Client: A lone tyrosine stands among many arginines at this site on the anaerobic benzoate catabolism transcriptional regulator from Coriobacteriia, possibly one domain of the full protein.

Target: MKSDEYRKAIGAKVRIARRARGISVERFALMVGIDRNYLRDIEYGRANPTVDVMAKISDGLETPVWELMNPTKDSRS

Starting minibinder: SLEETARRLIEVAERVAEGPPTRSEGDEAVDLAENILEYLKRNGIKPVELIRALKEFLEALDALVQDPSDPAVQRRFRRAARRAARAAKRYLAQ

A model of the two together, with the target as the first chain:
């Protein structure tokens, strides 16, 4: 149960951070070079992204990987 | 176009308000809602009712994906879908 919940929590962090920047899932996938359906699956915890994919997402969001992989809410803007 | 995207959103939102969305319908709903919100932000257009309704629709869909069998989550989603369709219709009528 921990890994499934962890994937959903990481996915939610990615989705929230992307939405906060006002970037659609389609456009963000193009920006970082990731398949759109794969990115959507990551955001909903349906995929298990590699470290390399998380690094691409982190770069595109300008958000450190450790922040995206932290399940607790961060109040930093 | 924004109009074309909003009309498709209305169709999808009304469909999913009547029964649980398929995965494909949910994915399309996300794309449509986010594309509208992105367009509005990029162009500095701030129809408060539409933005609020689309954001709640996305949040209610997120909750439904996490707890698809919970009746309260299902009711929240259907209500949000109906509100999103109505807000989009009102926006297009202006």
């Amino acid at each position: 149960m921990k890994s499934d919940e962890y994937r959903k929590a990481i996915g939610a962090k990615v989705r929230i951070a992307r939405r906060a920047r006002g970037i659609s899932v389609e456009r963000f996938a193009l920006m970082v070079g990731i398949d759109r359906n794969y990115l959507r699956d990551i955001e909903y915890g349906r995929a298990n992204p590699t470290v390399d994919v998380m690094a691409k997402i982190s770069d595109g969001l300008e958000t450190p990987v450790w922040e995206l992989m932290n399940p607790t809410k961060d109040s930093r803007s | 176009s924004l109009e074309e995207t909003a009309r498709r959103l209305i169709e999808v939102a009304e469909r999913v308000a009547e029964g649980p969305p398929t995965r494909s319908e949910g994915d399309e709903a996300v794309d449509l809602a986010e594309n509208i919100l992105e367009y509005l932000k990029r162009n500095g257009i701030k129809p408060v009712e539409l933005i609020r309704a689309l954001k709640e629709f996305l949040e209610a869909l997120d909750a439904l994906v996490q707890d698809p069998s919970d009746p309260a989550v299902q009711r929240r989603f259907r209500r949000a879908a109906r509100r999103a369709a109505r807000a989009a219709k009102r926006y297009l009528a202006q």

Consultant: Every structure and binding effect here is computed, a model's judgment of the interface rather than a measurement. Mutations are always in the binder, and each variant is built on and compared with the incumbent, the best design so far.

Client: What about p.Glu38Tyr with p.Asp62Tyr? On helix 2, Glu38 engages target Ser24 and Arg27. On helix 3, Asp62 salt-bridges target Arg15 and Arg19 and hydrogen-bonds to Tyr44.

Consultant: Predicted affinity falls sharply, with no reliable placement of the binder. Tyrosines probably cannot replace acids that pair with arginines.

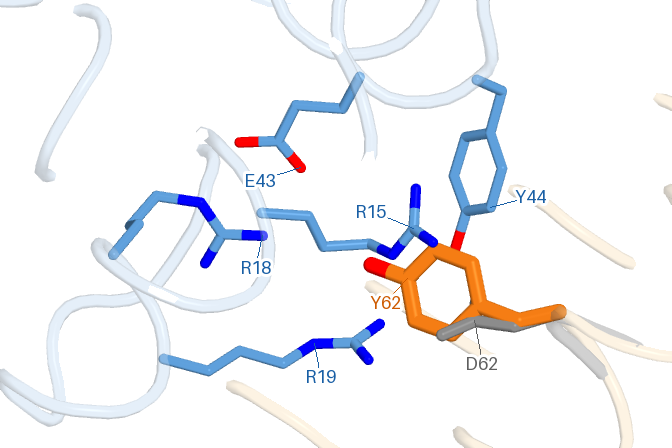
Overlay of p.Asp62Tyr on the earlier pose near target Arg15, Arg19 and Tyr44, with the old side chain gray, the new orange and the target blue. Only one of the repeated predictions is pictured each time, with dashes for its possible hydrogen bonds; the discussion ignores those that don't recur across predictions.

Client: And p.Asp27Asn, p.Glu34Arg and p.Asp62Trp? Besides Asp62, these replace helix 2 acids: Asp27 pairs with target Arg40 and Arg46, and Glu34 with target Arg18 and Arg19.

Consultant: The variant is predicted to bind worse, and its pose is uncertain. Trading acids for neutral or positive residues likely suits this basic surface poorly.

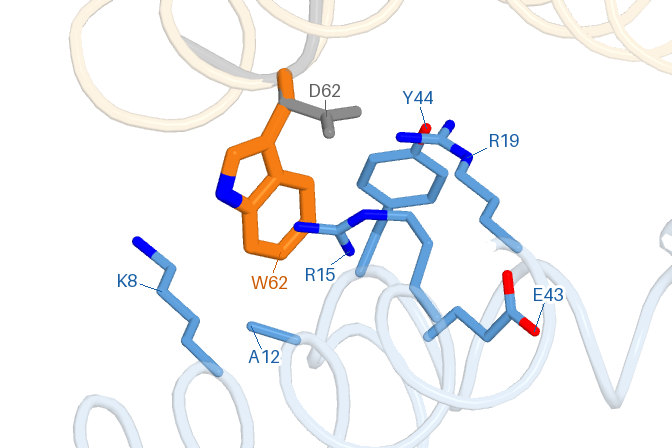
Overlay of p.Asp62Trp on the earlier pose near target Arg15, Arg19 and Tyr44.

Client: How about p.Asn35Ile with p.Asp62Ala? Asn35, on helix 2, only grazes target Ser24 and Glu26, while Asp62 has its salt bridges.

Consultant: It scores far below the incumbent, without a dependable pose. Small and bulky replacements of Asp62 alike lose its charge, a plausible cause, though other mutations accompany each.

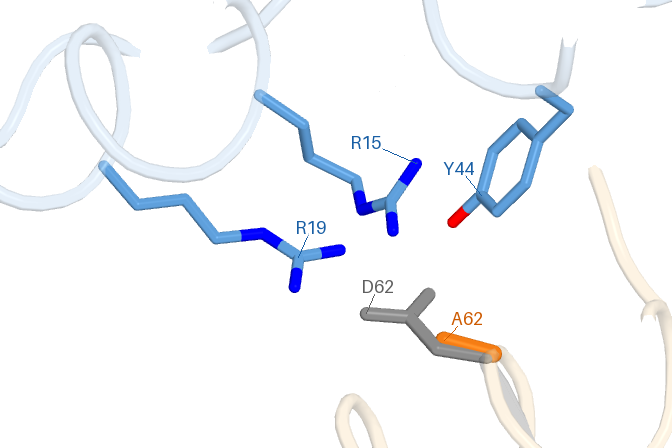
Overlay of p.Asp62Ala on the earlier pose near target Arg15, Arg19 and Tyr44.

Client: Take p.Glu34Tyr with p.Asp62Asn. Both original acids reach target Arg19, and Glu34 also hydrogen-bonds to the target's Val25 backbone.

Consultant: Predicted affinity falls steeply, and no clear pose emerges. Asparagine keeps aspartate's shape, but neither newcomer can offset an arginine's charge.

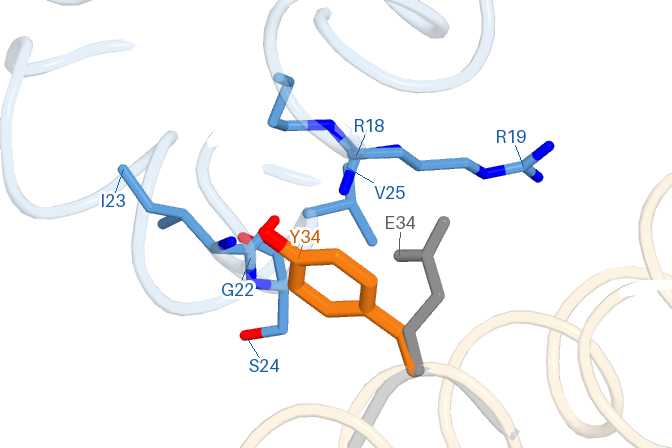
Overlay of p.Glu34Tyr on the earlier pose near target Arg18, Arg19 and Val25.

Client: What of p.Glu38Asp, p.Lys41Asn and p.Gln66Met? Glu38 contacts target Ser24 and Arg27. Lys41, on helix 2, hydrogen-bonds to the target's Arg21 backbone and rests on Gly22. Gln66, on helix 3, brushes target Lys8.

Consultant: This is predicted to bind better and becomes the incumbent. Asp38 keeps the old contacts and adds a hydrogen bond to the target's Ser24 backbone. Met66 packs against target Lys8, while Asn41 makes only glancing contact. A snugger fit and less positive charge may both help, but the credit cannot be divided.

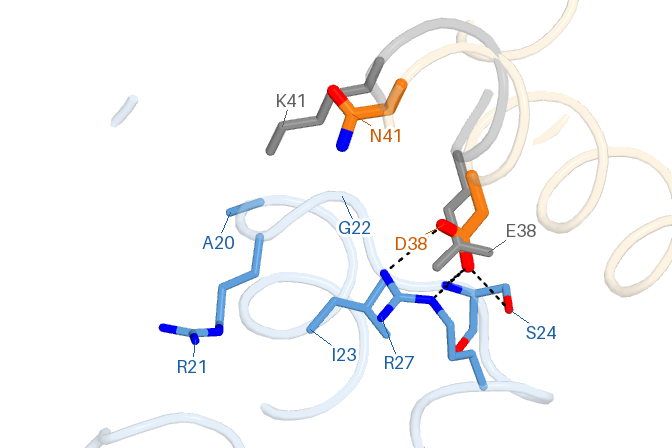
Close-up of p.Glu38Asp and p.Lys41Asn near target Arg21, Gly22, Ser24 and Arg27.

Client: Then p.Asn35Arg with p.Asp38Arg? Asn35 now hydrogen-bonds to target Ser24 and Glu26, and Asp38 holds target Ser24 and Arg27.

Consultant: The prediction puts it far below the incumbent, with the pose in doubt. Arg38 would presumably repel target Arg27.

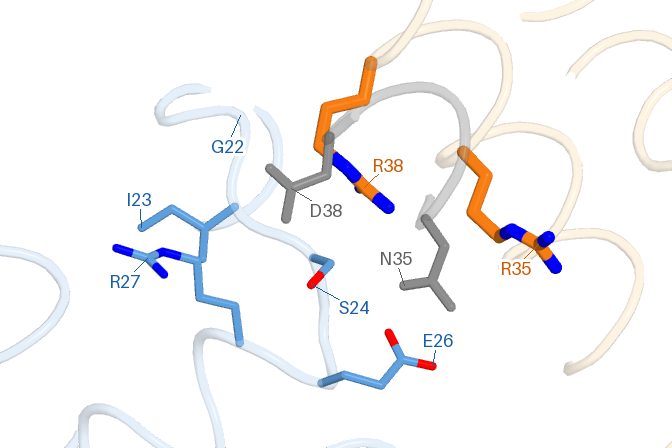
Close-up of p.Asn35Arg and p.Asp38Arg near target Ser24, Glu26 and Arg27.

Client: Consider p.Asp27Met, p.Val30Ile and p.Asp31Tyr, all on helix 2. Asp27 pairs with target Arg46, Asp31 with target Arg40, and Val30 skims target Arg19 and Tyr44.

Consultant: Much worse binding is predicted, with no trustworthy pose. Added hydrophobic bulk apparently cannot make up for the missing salt bridges.

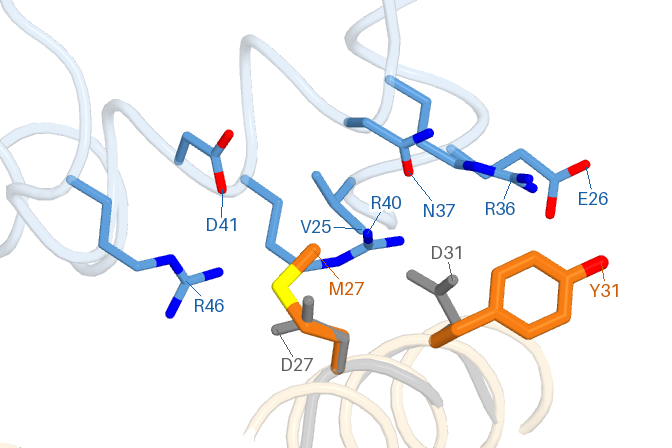
Overlay of p.Asp27Met and p.Asp31Tyr on the earlier pose near target Arg36, Arg40 and Arg46.

Client: And p.Asp31Glu with p.Glu34Arg? Asp31 pairs with target Arg40, and Glu34 with target Arg18 and Arg19.

Consultant: Predicted affinity falls a long way, and the binder finds no definite position. Glu31 preserves the charge, so the reversal at 34 is the likelier cause.

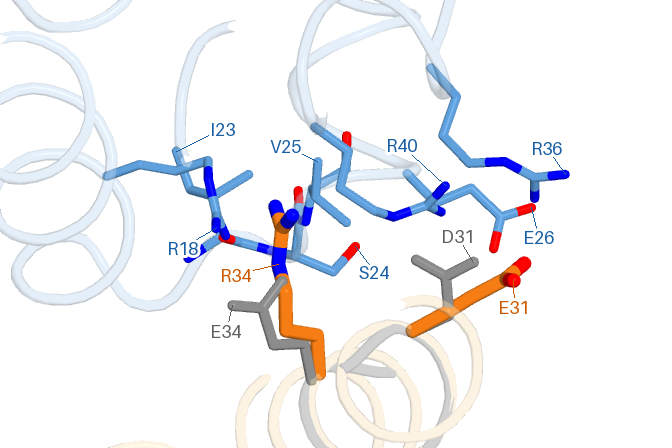
Overlay of p.Asp31Glu and p.Glu34Arg on the earlier pose near target Arg18, Arg36 and Arg40.

Client: What about p.Arg23Leu with p.Asn35Arg? Arg23, on helix 2, salt-bridges target Asp41 and lies against the like-charged target Arg46. Asn35 bonds to target Ser24 and Glu26.

Consultant: It scores below the incumbent. Leu23 still packs on target Arg46, and Arg35 salt-bridges target Glu26. That seemingly fails to repay the lost pairing with target Asp41 and the hydrogen bonds lost at target Ser24, including Asp38's to its backbone.

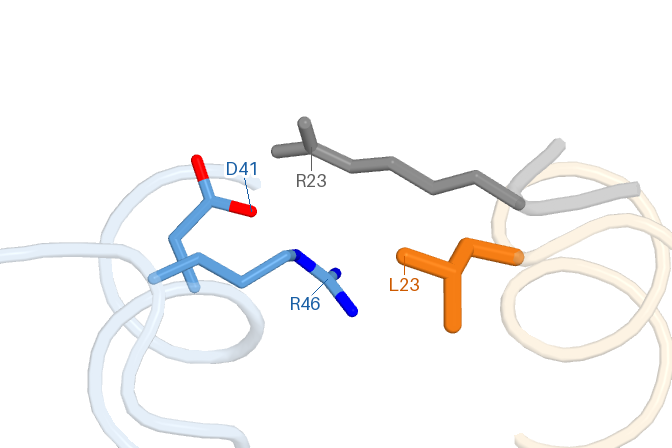
Close-up of p.Arg23Leu near target Asp41 and Arg46.

Client: How do p.Asp27Ser, p.Glu34Gln and p.Asp38Val fare? These acids pair with target Arg46, Arg18 and Arg19, and Arg27, respectively.

Consultant: The variant is predicted to bind far worse, its pose unresolved. Helix 2 loses much of its negative charge, which polar serine and glutamine probably cannot replace.

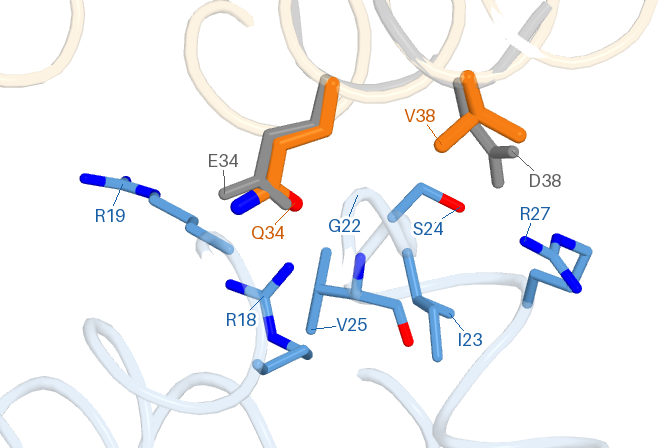
Overlay of p.Glu34Gln and p.Asp38Val on the earlier pose near target Arg18, Arg19 and Arg27.

Client: And p.Asp31Trp with p.Glu34Tyr, where the acids meet target Arg40, Arg18 and Arg19?

Consultant: Predicted affinity falls heavily, with no convincing pose. Aromatic rings can stack on arginines, but here they seem poor substitutes for salt bridges.

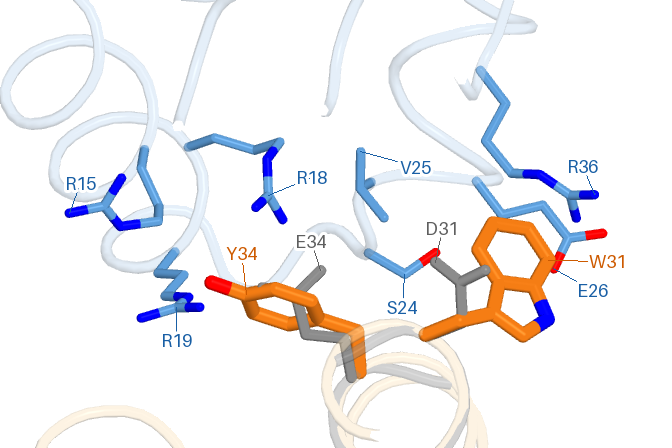
Overlay of p.Asp31Trp and p.Glu34Tyr on the earlier pose near target Arg18, Arg19 and Arg36.

Client: Take p.Asp31Gly with p.Asn35Ala. The originals bond to target Arg40 and to target Ser24 and Glu26, respectively.

Consultant: Worse binding is predicted. Gly31 hardly reaches target Arg40, and Ala35 just brushes target Ser24. The missing polar bonds are the probable cost, and glycine may also loosen the helix.

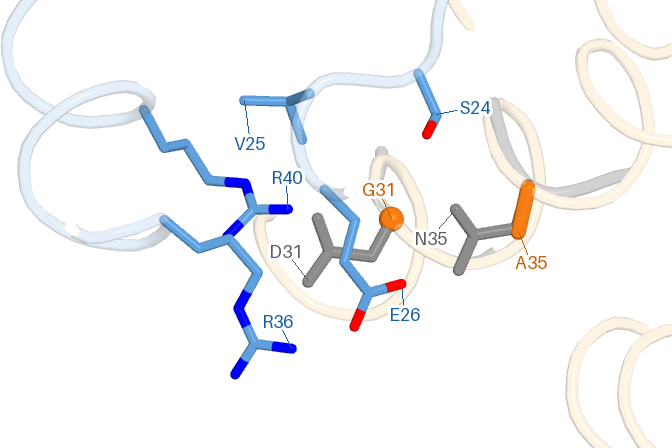
Close-up of p.Asp31Gly and p.Asn35Ala near target Ser24, Glu26 and Arg40.

Client: What of p.Asn35Ser with p.Leu58Ile? Asn35 bonds to target Ser24 and Glu26, and Leu58, on helix 3, rests against target Arg19.

Consultant: This one scores below the incumbent. Ile58 keeps that packing, but Ser35 makes only faint contact, suggesting that serine is too short for asparagine's hydrogen bonds.

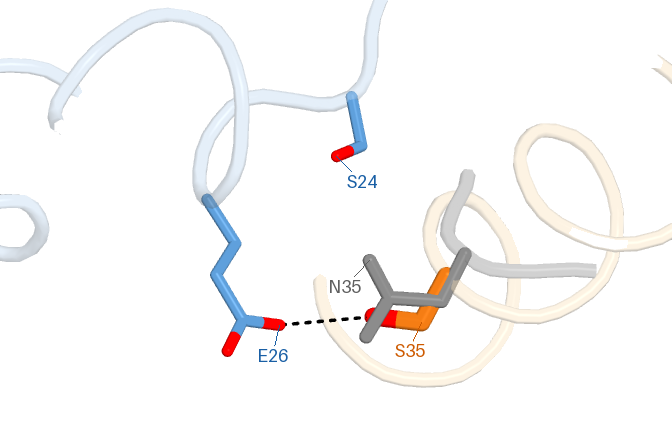
Close-up of p.Asn35Ser near target Ser24 and Glu26.

Client: Then p.Arg23Gln, p.Glu34Met and p.Leu58Val? Arg23 pairs with target Asp41, and both Glu34 and Leu58 contact target Arg19.

Consultant: Predicted affinity falls markedly, and the placement is unreliable. Every replacement of Glu34 so far accompanies a decline, which implicates its charge without isolating it.

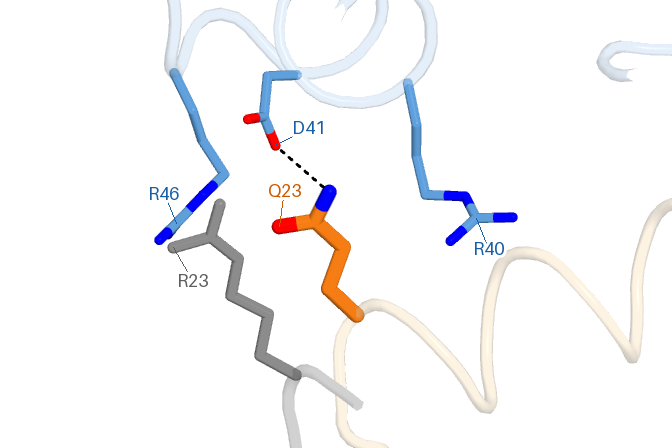
Close-up of p.Arg23Gln near target Arg40, Asp41 and Arg46.

Client: How about p.Arg23Met with p.Asn35Asp? The originals bond to target Asp41 and to target Ser24 and Glu26, respectively.

Consultant: It is predicted to bind worse. Met23 packs on target Arg46 but forms no salt bridge. Asp35 pairs with target Arg36, yet sits near the negative target Glu26, and Asp38 loses its bond to the target's Ser24 backbone. Neutral asparagine may suit this mixed-charge spot better.

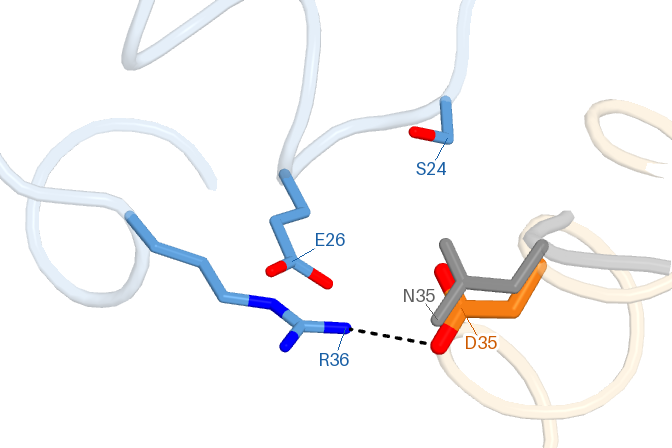
Close-up of p.Asn35Asp near target Ser24, Glu26 and Arg36.

Client: And p.Glu28Asp, p.Met66Pro and p.Ala72Arg? Met66 packs on target Lys8, while Glu28 on helix 2 and Ala72 on helix 4 have no lasting target contact.

Consultant: Predicted affinity falls. None of the new residues touches the target consistently. The lost packing may matter, and proline could distort helix 3.

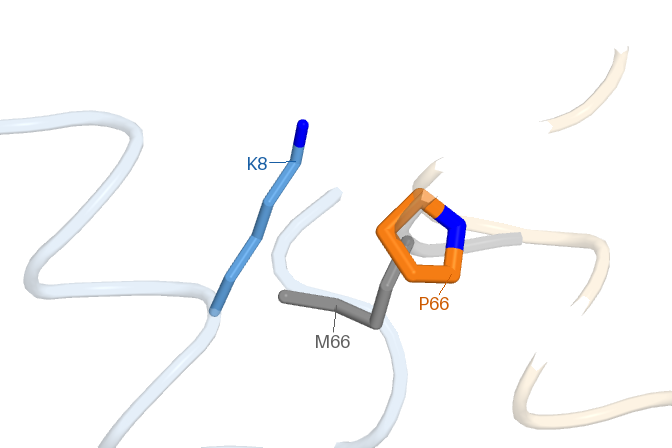
Close-up of p.Met66Pro near target Lys8.

Client: Consider p.Asp31Gly with p.Val65Leu. Asp31 pairs with target Arg40, and Val65, on helix 3, leans on target Tyr44.

Consultant: The variant scores below the incumbent. Leu65 retains the tyrosine contact while Gly31 scarcely meets target Arg40, so the lost salt bridge is again the suspect.

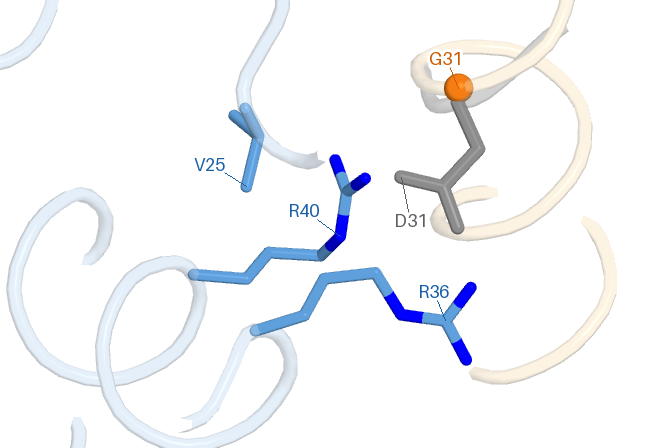
Close-up of p.Asp31Gly near target Arg36 and Arg40.

Client: What about p.Val30Gln with p.Arg83Glu? Val30 lightly touches target Arg19 and Tyr44, and Arg83, on helix 4, has no regular target contact.

Consultant: Predicted affinity rises sharply, making this the incumbent. Gln30 hydrogen-bonds to target Arg40. Elsewhere, Asn41 bonds to the target's Arg21 backbone and Asp62 and Met66 gain packing on target Tyr44, though Asp27 loses its salt bridge to target Arg46. Glu83 makes no steady contact, but its charge may complement the basic target, so neither mutation gets sole credit.

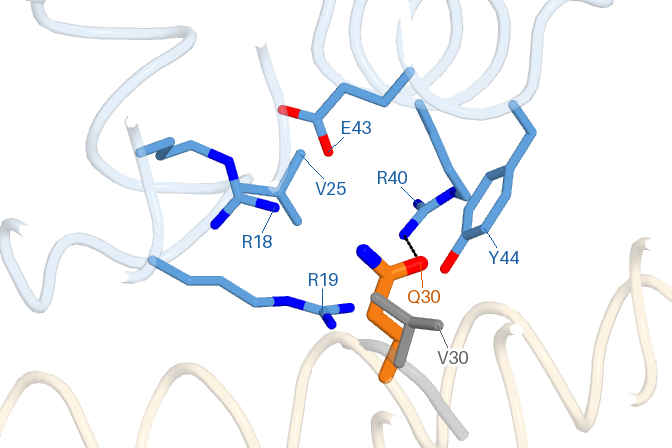
Close-up of p.Val30Gln near target Arg19, Arg40 and Tyr44.

Client: Which design is best overall?

Consultant: That one, carrying p.Val30Gln, p.Glu38Asp, p.Lys41Asn, p.Gln66Met and p.Arg83Glu. It is predicted to bind far better than the start, with a confidently modelled interface.

Final design: SLEETARRLIEVAERVAEGPPTRSEGDEAQDLAENILDYLNRNGIKPVELIRALKEFLEALDALVMDPSDPAVQRRFRRAAREAARAAKRYLAQ

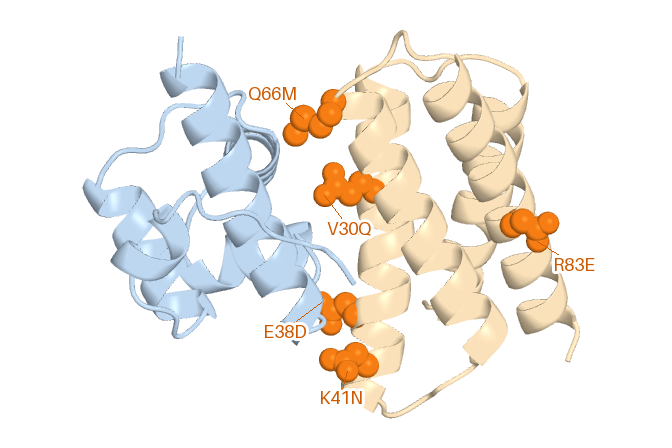
The final complex, with the target pale blue, the binder pale orange and side chains changed from the start as orange spheres.

Client: So what does this target want?

Consultant: The predictions favor acids facing its arginines: binder Asp27 and Asp31 at target Arg40, Glu34 at target Arg18 and Arg19, Asp38 at target Arg27, and Asp62 at target Arg15 and Arg19. Around these, they favor neutral amides at binder positions 30, 35 and 41 for hydrogen bonds, binder Arg23 opposite target Asp41, and hydrophobic binder Val65 and Met66 against target Tyr44, with Met66 also on target Lys8.

Since mutations always come in groups, each preference is an inference. The predictions argue against proline at 66, against shrinking or charging Asn35, and above all against swapping the interface acids for neutral, aromatic or positive side chains.